The target was the KH type-2 domain of small ribosomal subunit protein uS3 from Agathobacter rectalis. Its binding site was a largely hydrophobic surface formed by helices and strands and bordered by charged side chains.

Target sequence: IRTFLKKKLYAAGVSKIEIERASDRVKVIIYTAKPGVVIGKGGAEIEKIKAEVQKLTDKKLVVDIKEVK

Starting sequence of the 77-residue minibinder: QSERDRERDAMIDKAVNLFKKLADEFVKSGKISESEGDEVKDVIEEIGEEGKRSKSKDGVEDVIIEGLIIMIIVAAA

This is the structural model for those sequences.
């Protein structure tokens, strides 16, 4: 399971993923050296995924991309 | 109890189906190969089964979060 994901993580430059759970929201924080790769065209792909997944939960889903230097 | 377990399992199935559909969309658009799409679906299925085995009320949310992370990572690469 993790071998495939490790390859994709390296390609995206992701160093860390943090999850913050609250009663009314879930925040996923992705730390990357390549924020342009992760965000894509101004976050359109991430927003599409978030919108589809949001239908599955009544908690607010927040995805935050942070650059690591 | 058993009724809540069925509801949780049904919600997990719904989440798994959504993520599989997203993986198919990525294959169709050329973001990943057909074989990579199959690997993503296998991971999604495993996550769903783990969520059902946990028996916790957080199992559905765990599936949603893990699936979301996987789809974002796949979309980024």
């Amino acid at each position: 399971i993790r071998t495939f994901l490790k390859k994709k993580l390296y390609a995206a430059g992701v160093s860390k993923i943090e999850i913050e759970r609250a009663s009314d929201r879930v925040k996923v924080i992705i730390y990357t050296a390549k924020p342009g790769v992760v965000i894509g065209k101004g976050g359109a792909e991430i927003e599409k995924i978030k919108a589809e997944v949001q239908k599955l939960t009544d908690k607010k889903l927040v995805v935050d991309i942070k650059e690591v230097k | 109890q058993s009724e809540r377990d069925r509801e949780r399992d049904a919600m997990i199935d719904k989440a798994v189906n959504l993520f599989k559909k997203l993986a198919d969309e990525f294959v169709k658009s050329g973001k990943i190969s057909e074989s990579e799409g199959d690997e993503v679906k296998d991971v999604i299925e495993e996550i769903g089964e783990e969520g059902k085995r946990s028996k916790s009320k957080d199992g559905v949310e765990d599936v949603i979060i893990e699936g979301l992370i996987i789809m974002i990572i796949v979309a980024a690469a």

In the starting complex, binder helix 1 lay against target Ile49, Val53 and Leu56, and helix 2 against target Ile1 and Phe4. Helix 3 spanned the site and reached the target strands at Ile17, Ile19, Val26 and Val28.

Nothing was measured in the laboratory; all structures and outcomes were computed predictions. Each design was made from, and compared with, the best sequence up to that point, termed the parent sequence.

## Design 1: M11S, L68V

With M11S and L68V applied, binding was predicted to be maintained. Binder position 11 had no stable target contact in either form. Binder Leu68 had rested on target Val53, and valine retained that contact while also meeting Ile49 and Leu61, suggesting that a smaller aliphatic side chain could serve this hydrophobic patch. Neither substitution was kept.

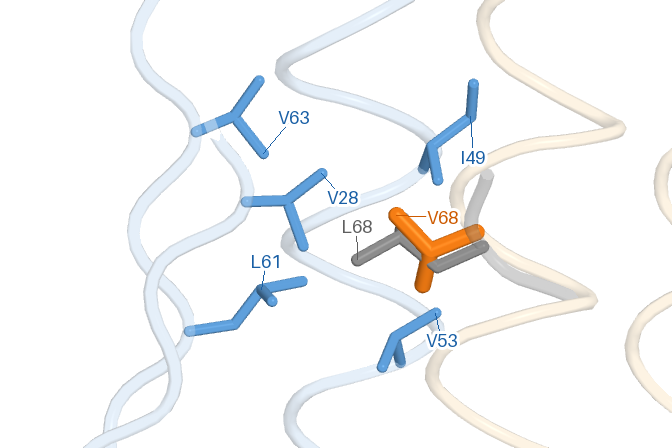
L68V is shown near target Ile49, Val53 and Leu61, with the old side chain in gray, the new one in orange and target residues in blue. Dashes in these pictures mark polar contacts in a single prediction; the text follows the consensus of the predictions, so the two can differ.

## Design 2: E45D

With E45D introduced, the computed affinity held steady. Binder Glu45, in helix 2, made no persistent contact with the target, and neither did the shorter aspartate, which preserved the charge. The parent sequence was retained.

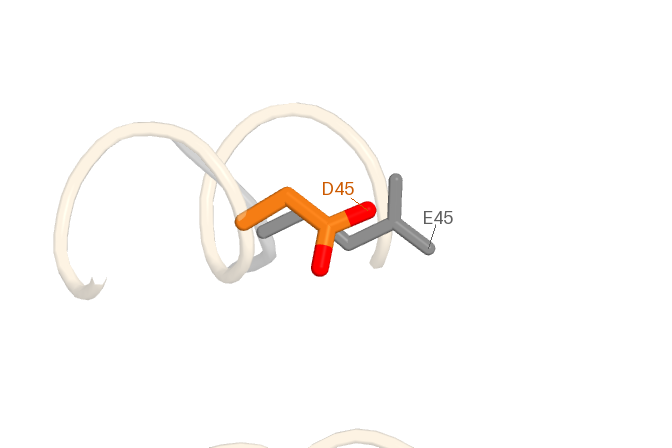
E45D is shown, with no target residue close enough to be drawn.

## Design 3: A15P, I73E

Benchmarked against the parent sequence, the A15P/I73E variant ranked lower for predicted binding and was discarded. Binder Ile73 had lain against target Lys8 and Leu9, whereas glutamate lay against Leu9 and Ile17, nonpolar surroundings for a carboxylate. Binder Pro15 contacted target Leu56 more fully than alanine had, but proline lacks the amide hydrogen needed for helical hydrogen bonding, and neighboring binder Lys14 lost that same partner. Either substitution could have been responsible.

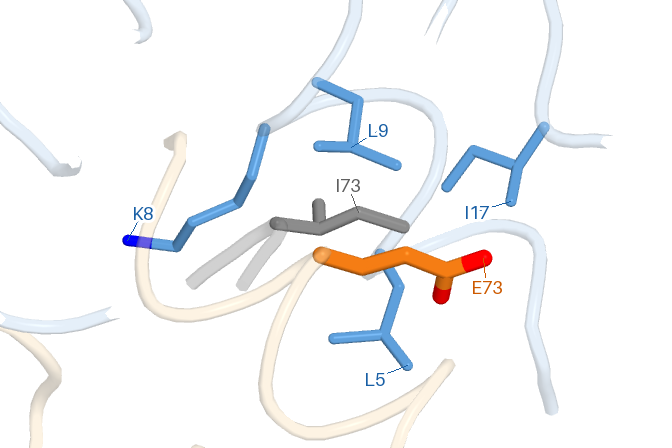
I73E is shown with target Leu5, Lys8, Leu9 and Ile17.

## Design 4: E34R

E34R probably made no difference to binding, according to the prediction. The substitution reversed a charge on binder helix 2, but neither side chain engaged the target consistently. It was not carried forward.

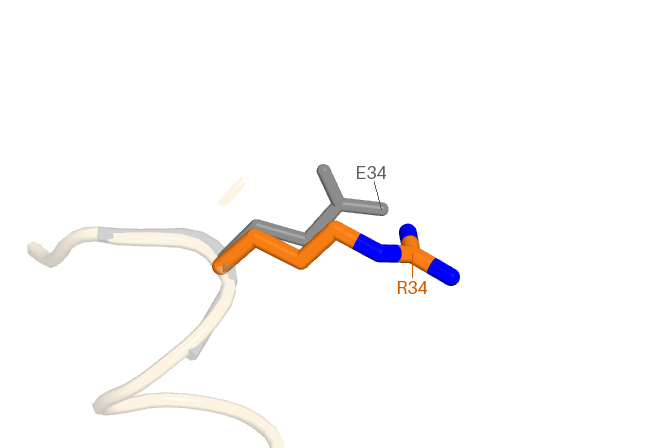
E34R is shown without target residues, none being nearby.

## Design 5: E25Q, I65Y, V74F

Together, E25Q, I65Y and V74F were predicted to be unfavorable for binding and were dropped. Neutralizing binder Glu25 removed its salt bridge to target Lys48. Binder Tyr65 kept the isoleucine's contact with target Val26 but exchanged Ile19 for Arg21, which lost its salt bridge to binder Glu61. Binder Phe74 touched target Lys8 in addition to Phe4. The lost charge pairs or the aromatic bulk on helix 3 may have been costly, but these effects were not separated.

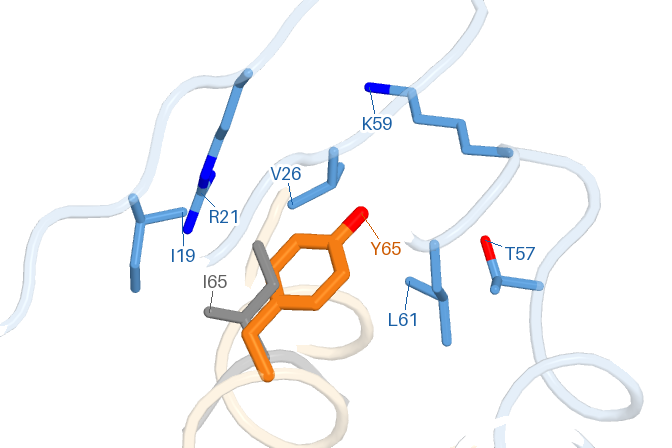
I65Y is shown with target residues including Ile19, Arg21 and Val26.

## Design 6: K14M, V43Y

The modelled consequence of K14M and V43Y was preserved binding. Binder Met14 only grazed target Leu56, on which lysine had rested. The larger binder Tyr43 extended from target Ile1 to Leu5, while binder Glu39 lost contact with target Phe4. Gains and losses may have offset one another, and the parent sequence stood.

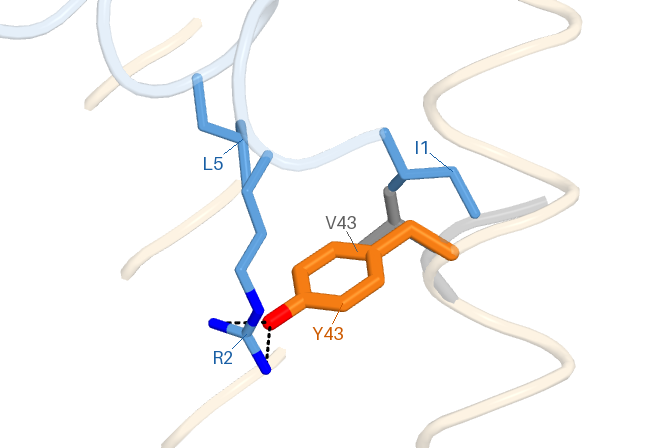
V43Y is shown with target Ile1, Arg2 and Leu5.

## Design 7: I72L, A76M

With I72L and A76M applied, binding was expected to remain about the same. Binder Leu72 kept the isoleucine's contacts with target Ile30, Ile46 and Val63. Binder Met76 reached beyond target Val38 to Val14 and Ile30, but binder Ile69 lost target Val28 and binder Ile73 lost target Lys8. This end of helix 3 apparently accommodated extra hydrophobic volume without net benefit, and the pair was not adopted.

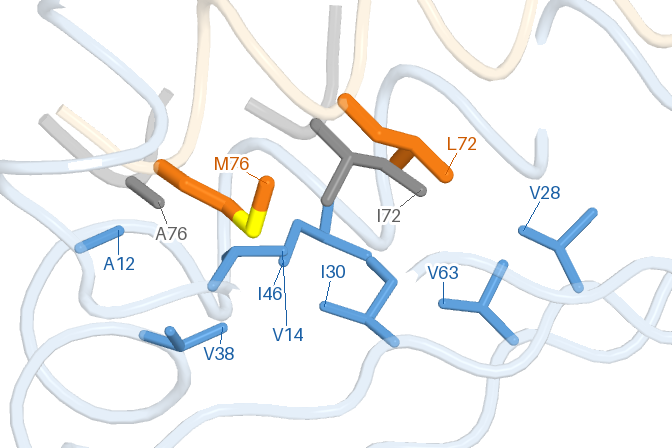
I72L and A76M are shown with target residues including Val14, Ile30, Val38, Ile46 and Val63.

## Design 8: E7I

With E7I introduced, the predicted affinity was essentially unchanged. Binder position 7, early in helix 1, lay outside the interface, and the hydrophobic replacement found no lasting partner on the target. It was not kept.

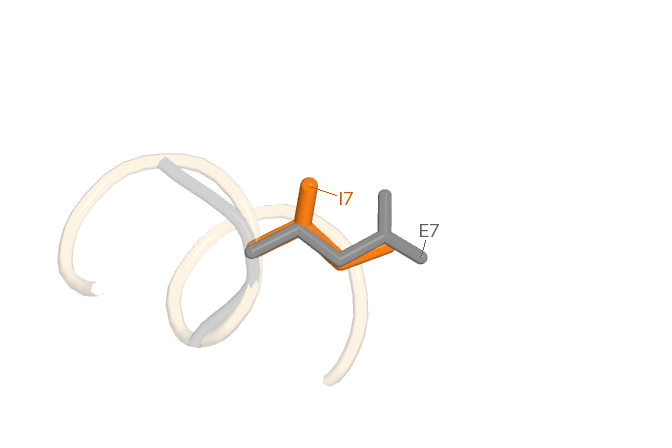
E7I is shown, with the target too distant to be drawn.

## Design 9: E39M, D58N

Compared with the parent sequence, the E39M/D58N variant ranked about equally for computed binding. Binder Met39 lay against target Phe4 as glutamate had, suggesting that this contact did not require a charge. Binder position 58 remained in marginal contact with target Arg21. The parent sequence was unchanged.

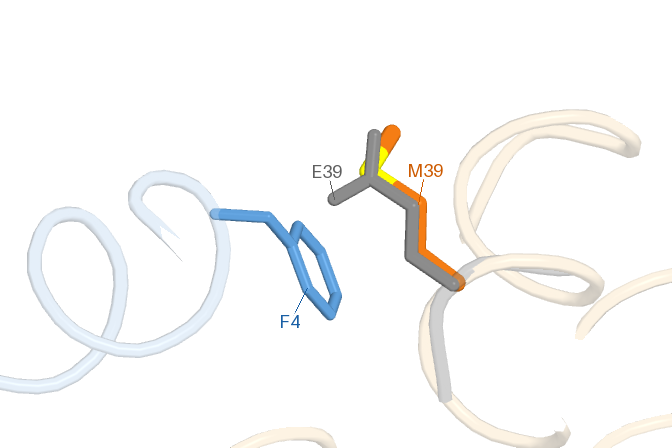
E39M is shown beside target Phe4.

## Design 10: E39A, E46Q

E39A and E46Q probably left binding unaltered, as modelled, and were not retained. Even alanine at binder position 39 reached target Phe4, so side-chain length seemed to matter little there. Binder Glu46 had only brushed target Ile1; glutamine formed a hydrogen bond to target Arg2, without evident advantage to the design.

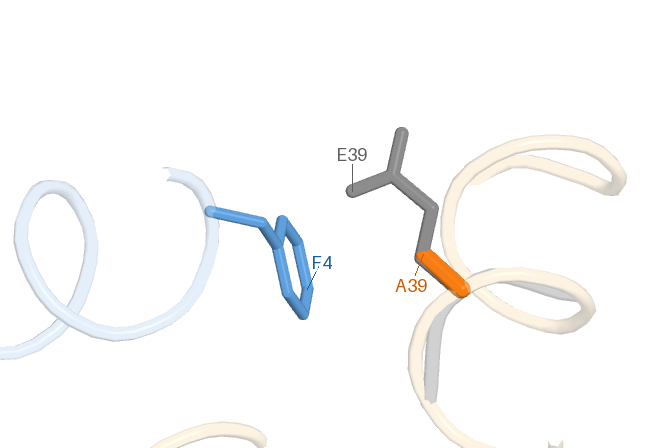
E39A is shown beside target Phe4.

## Design 11: E61M

E61M had no appreciable predicted effect on binding. Binder Glu61 had formed salt bridges with target Arg21 and Lys59, whereas methionine retained only the packing against Lys59. These ion pairs appeared dispensable, perhaps because water competes effectively for charges at the edge of an interface. The substitution was not adopted.

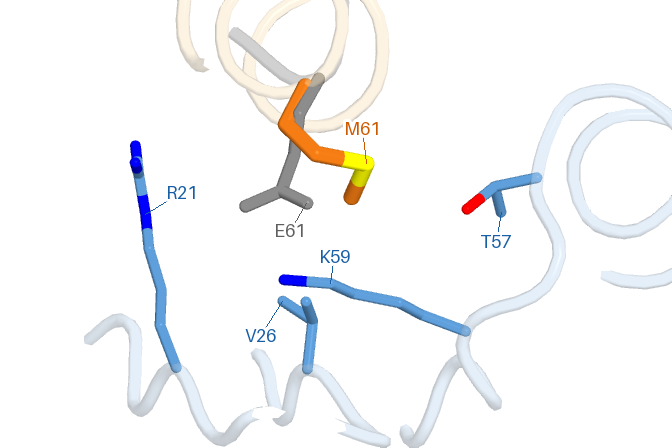
E61M is shown with target Arg21, Val26, Thr57 and Lys59.

## Design 12: Q1S

The computed consequence of Q1S was strengthened binding. Neither glutamine nor serine at the binder's N terminus touched the target consistently, so the contacts did not explain the gain. This design became the parent sequence.

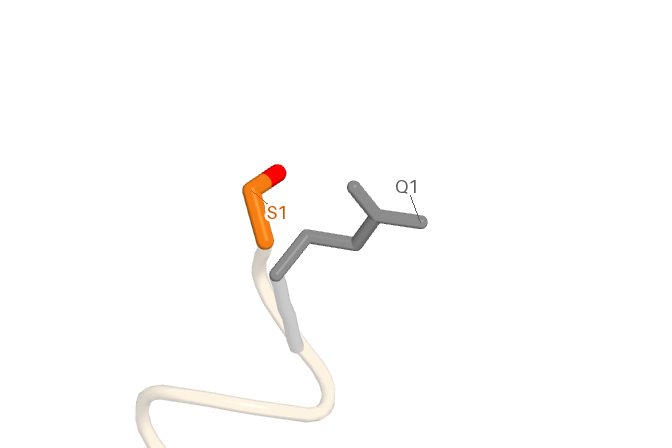
Q1S is shown, with no target residue within drawing range.

## Design 13: I32L, E61G, I64T

With I32L, E61G and I64T applied, binding was predicted to be reduced. Binder Leu32 settled on target Phe4, whereas isoleucine had skimmed Lys8, and binder Val74 lost its contact with that phenylalanine. Binder Gly61 gave up target Arg21 and Lys59, and binder Thr64 only grazed target Val53 and Leu56, the latter having supported the isoleucine. Since losing the position 61 salt bridges had been tolerated in design 11, helix destabilization by glycine or poorer hydrophobic packing seemed likelier causes. None of the substitutions was kept.

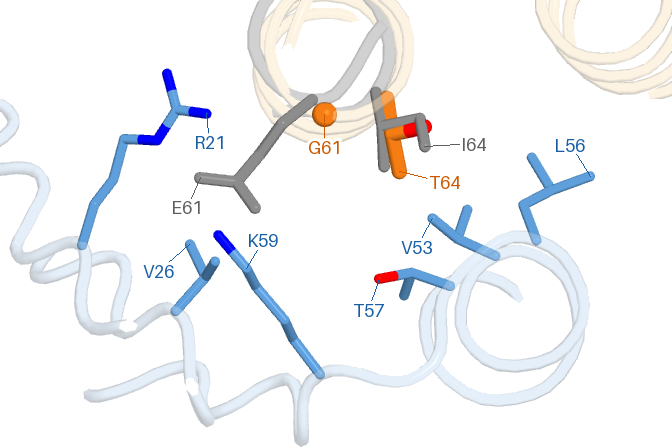
E61G and I64T are shown with target residues including Arg21, Val53, Leu56 and Lys59.

## Design 14: A15S, E36L

With A15S and E36L introduced, the modelled affinity fell, and the design was set aside. Binder Ser15, like alanine, scarcely reached target Leu56, but it brought a hydroxyl near that nonpolar side chain. Binder Leu36 kept the glutamate's contact with target Phe4 and also lay against Lys8, whose charge it could not complement. Binder Val74 again lost target Phe4. New contacts, including a backbone hydrogen bond between binder Ala77 and target Lys41, evidently did not compensate. The loss could not be assigned to either substitution alone.

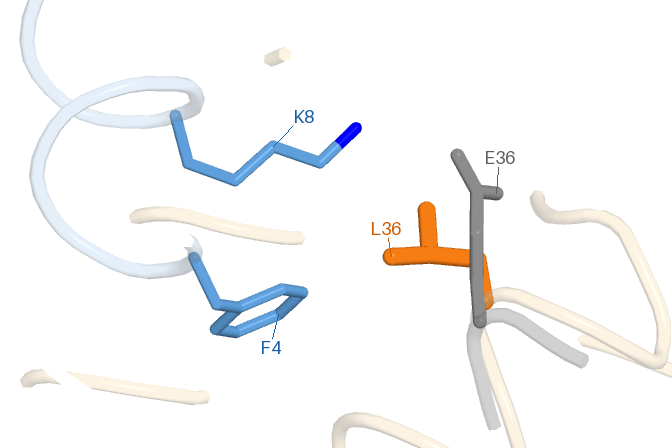
E36L is shown with target Phe4 and Lys8.

## Design 15: K21R

Set against the parent sequence, the K21R variant ranked about equally for predicted binding. Binder position 21 remained positively charged and without a stable target partner. Binder Lys31 ceased to pack against target Glu45, at no apparent cost. The substitution was not carried forward.

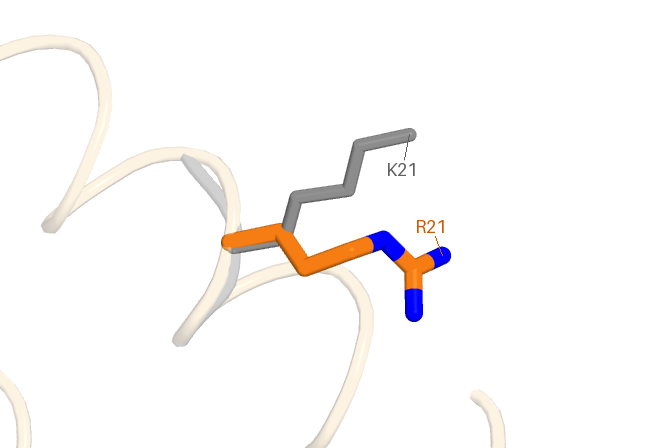
K21R is shown alone, as no target residue lay close by.

## Design 16: V40L, I69P, A76M

In combination, V40L, I69P and A76M probably impaired binding, according to the prediction, and were discarded. Binder Leu40 lost the valine's contact with target Phe4, and binder Pro69 kept target Ile17 but lost Val28. Binder Met76 packed among target Ala12, Ile30, Val38 and Ile46, where alanine had made only light contact. Proline within helix 3 was the most plausible liability, since A76M had been tolerated in design 7, although I69P was not tested alone.

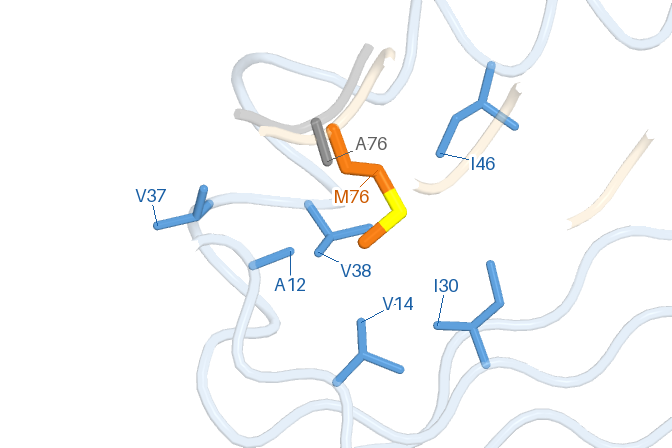
A76M is shown with target residues including Ala12, Ile30, Val38 and Ile46.

## Design 17: L22M, V40L

L22M with V40L was computed to be favorable for binding, and both entered the parent sequence. Binder Leu22 had rested on target Glu52, whereas the flexible methionine reached Ile49, a more hydrophobic partner, which binder Phe26 relinquished. Here binder Leu40 retained target Phe4. Binder Glu36 gained a salt bridge to target Lys8, and binder Ile70 and Ile72 gained target Leu5 and Ile49, respectively. Better packing on both flanks of the site may have accounted for the gain, but the individual contributions were unresolved.

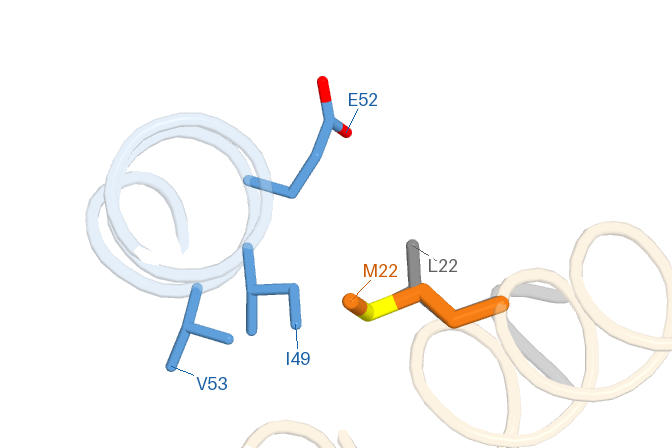
L22M is shown with target Ile49, Glu52 and Val53.

## Design 18: D58N, I69Y, M71L

The predicted consequence of D58N, I69Y and M71L was stronger binding, and all were carried forward. Binder Tyr69 lay on target Ile17 and Val28, giving up the isoleucine's contact with Ile19. Binder Leu71 touched target Ile49 more lightly than methionine had, while binder Phe26 regained it. Binder Phe19 and Met22 added target Leu56 and Glu52, respectively, and binder Asn58 stayed at the fringe of target Arg21.

The aromatic ring may have suited the strand surface, and leucine may have made room for helix 1. D58N seemed the least likely contributor, given design 9, but no substitution was isolated.

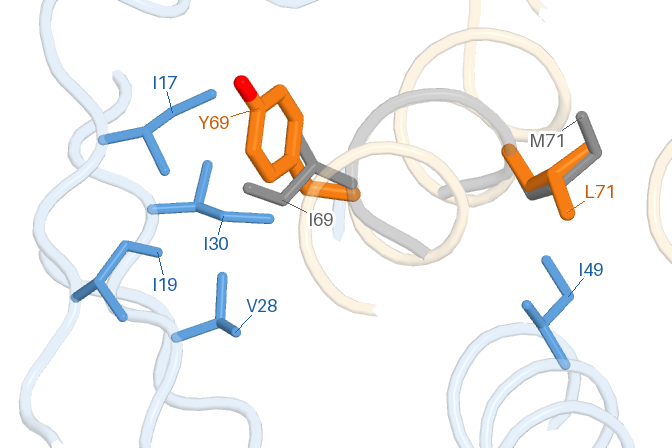
I69Y and M71L are shown with target Ile17, Ile19, Val28, Ile30 and Ile49.

## Design 19: L68Q

With L68Q applied, binding was predicted to be greatly reduced, and the substitution was rejected. Binder Leu68 had contacted target Val53 and Leu61; glutamine kept only Val53. Binder Ala15, Phe26 and Ile64 also lost target Leu56, Ile49 and Thr57, respectively. Gains elsewhere, including a salt bridge from binder Glu25 to target Lys48, did not make up the difference. As valine had been tolerated here in design 1, the likely cause was burial of a polar amide in a hydrophobic patch.

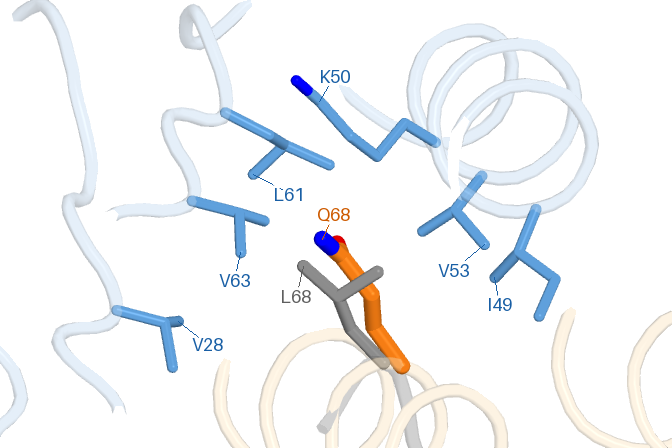
L68Q is shown with target residues including Val28, Ile49, Val53 and Leu61.

## Best design and interface requirements

Design 18 was the best overall, with a confidently modelled interface and far better predicted binding than the starting design. It carried Q1S, L22M, V40L, D58N, I69Y and M71L.

Final sequence: SSERDRERDAMIDKAVNLFKKMADEFVKSGKISESEGDELKDVIEEIGEEGKRSKSKNGVEDVIIEGLYILIIVAAA

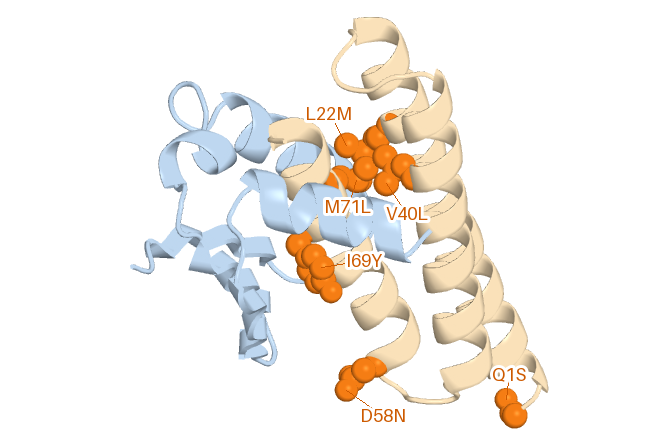
The whole final complex is shown with the target in pale blue, the binder in pale orange and the side chains that differ from the start as orange spheres.

The predictions favored an unbroken, hydrophobic helix 3 at the center of the interface. The clearest requirement was an aliphatic side chain at binder position 68, against target Val53 and Leu61. Binder Ile64, Ile65, Ile72, Ile73 and Val74 extended this nonpolar face, and the best design placed tyrosine at position 69 over target Ile17 and Val28, together with leucine at binder position 71.

On the flanks, the predictions favored hydrophobic coverage of target Ile49, Val53 and Leu56 by binder Leu18, Phe19, Met22 and Phe26, and of target Phe4 by binder Leu40. At the rim, binder Glu36 paired with target Lys8, and binder Glu61 and Asp62 with target Arg21, although the charges at binder positions 39 and 61 were replaceable. Substitutions outside the interface were neutral when made alone, apart from the unexplained gain from Q1S.

The predictions most strongly disfavored polar glutamine at binder position 68. With less certainty, because the substitutions came in combinations, they also argued against proline or glycine within the helices, polar replacements at binder positions 15, 64 and 73, aromatic bulk at 65 and 74, and removal of the acidic side chains at 25 and 36.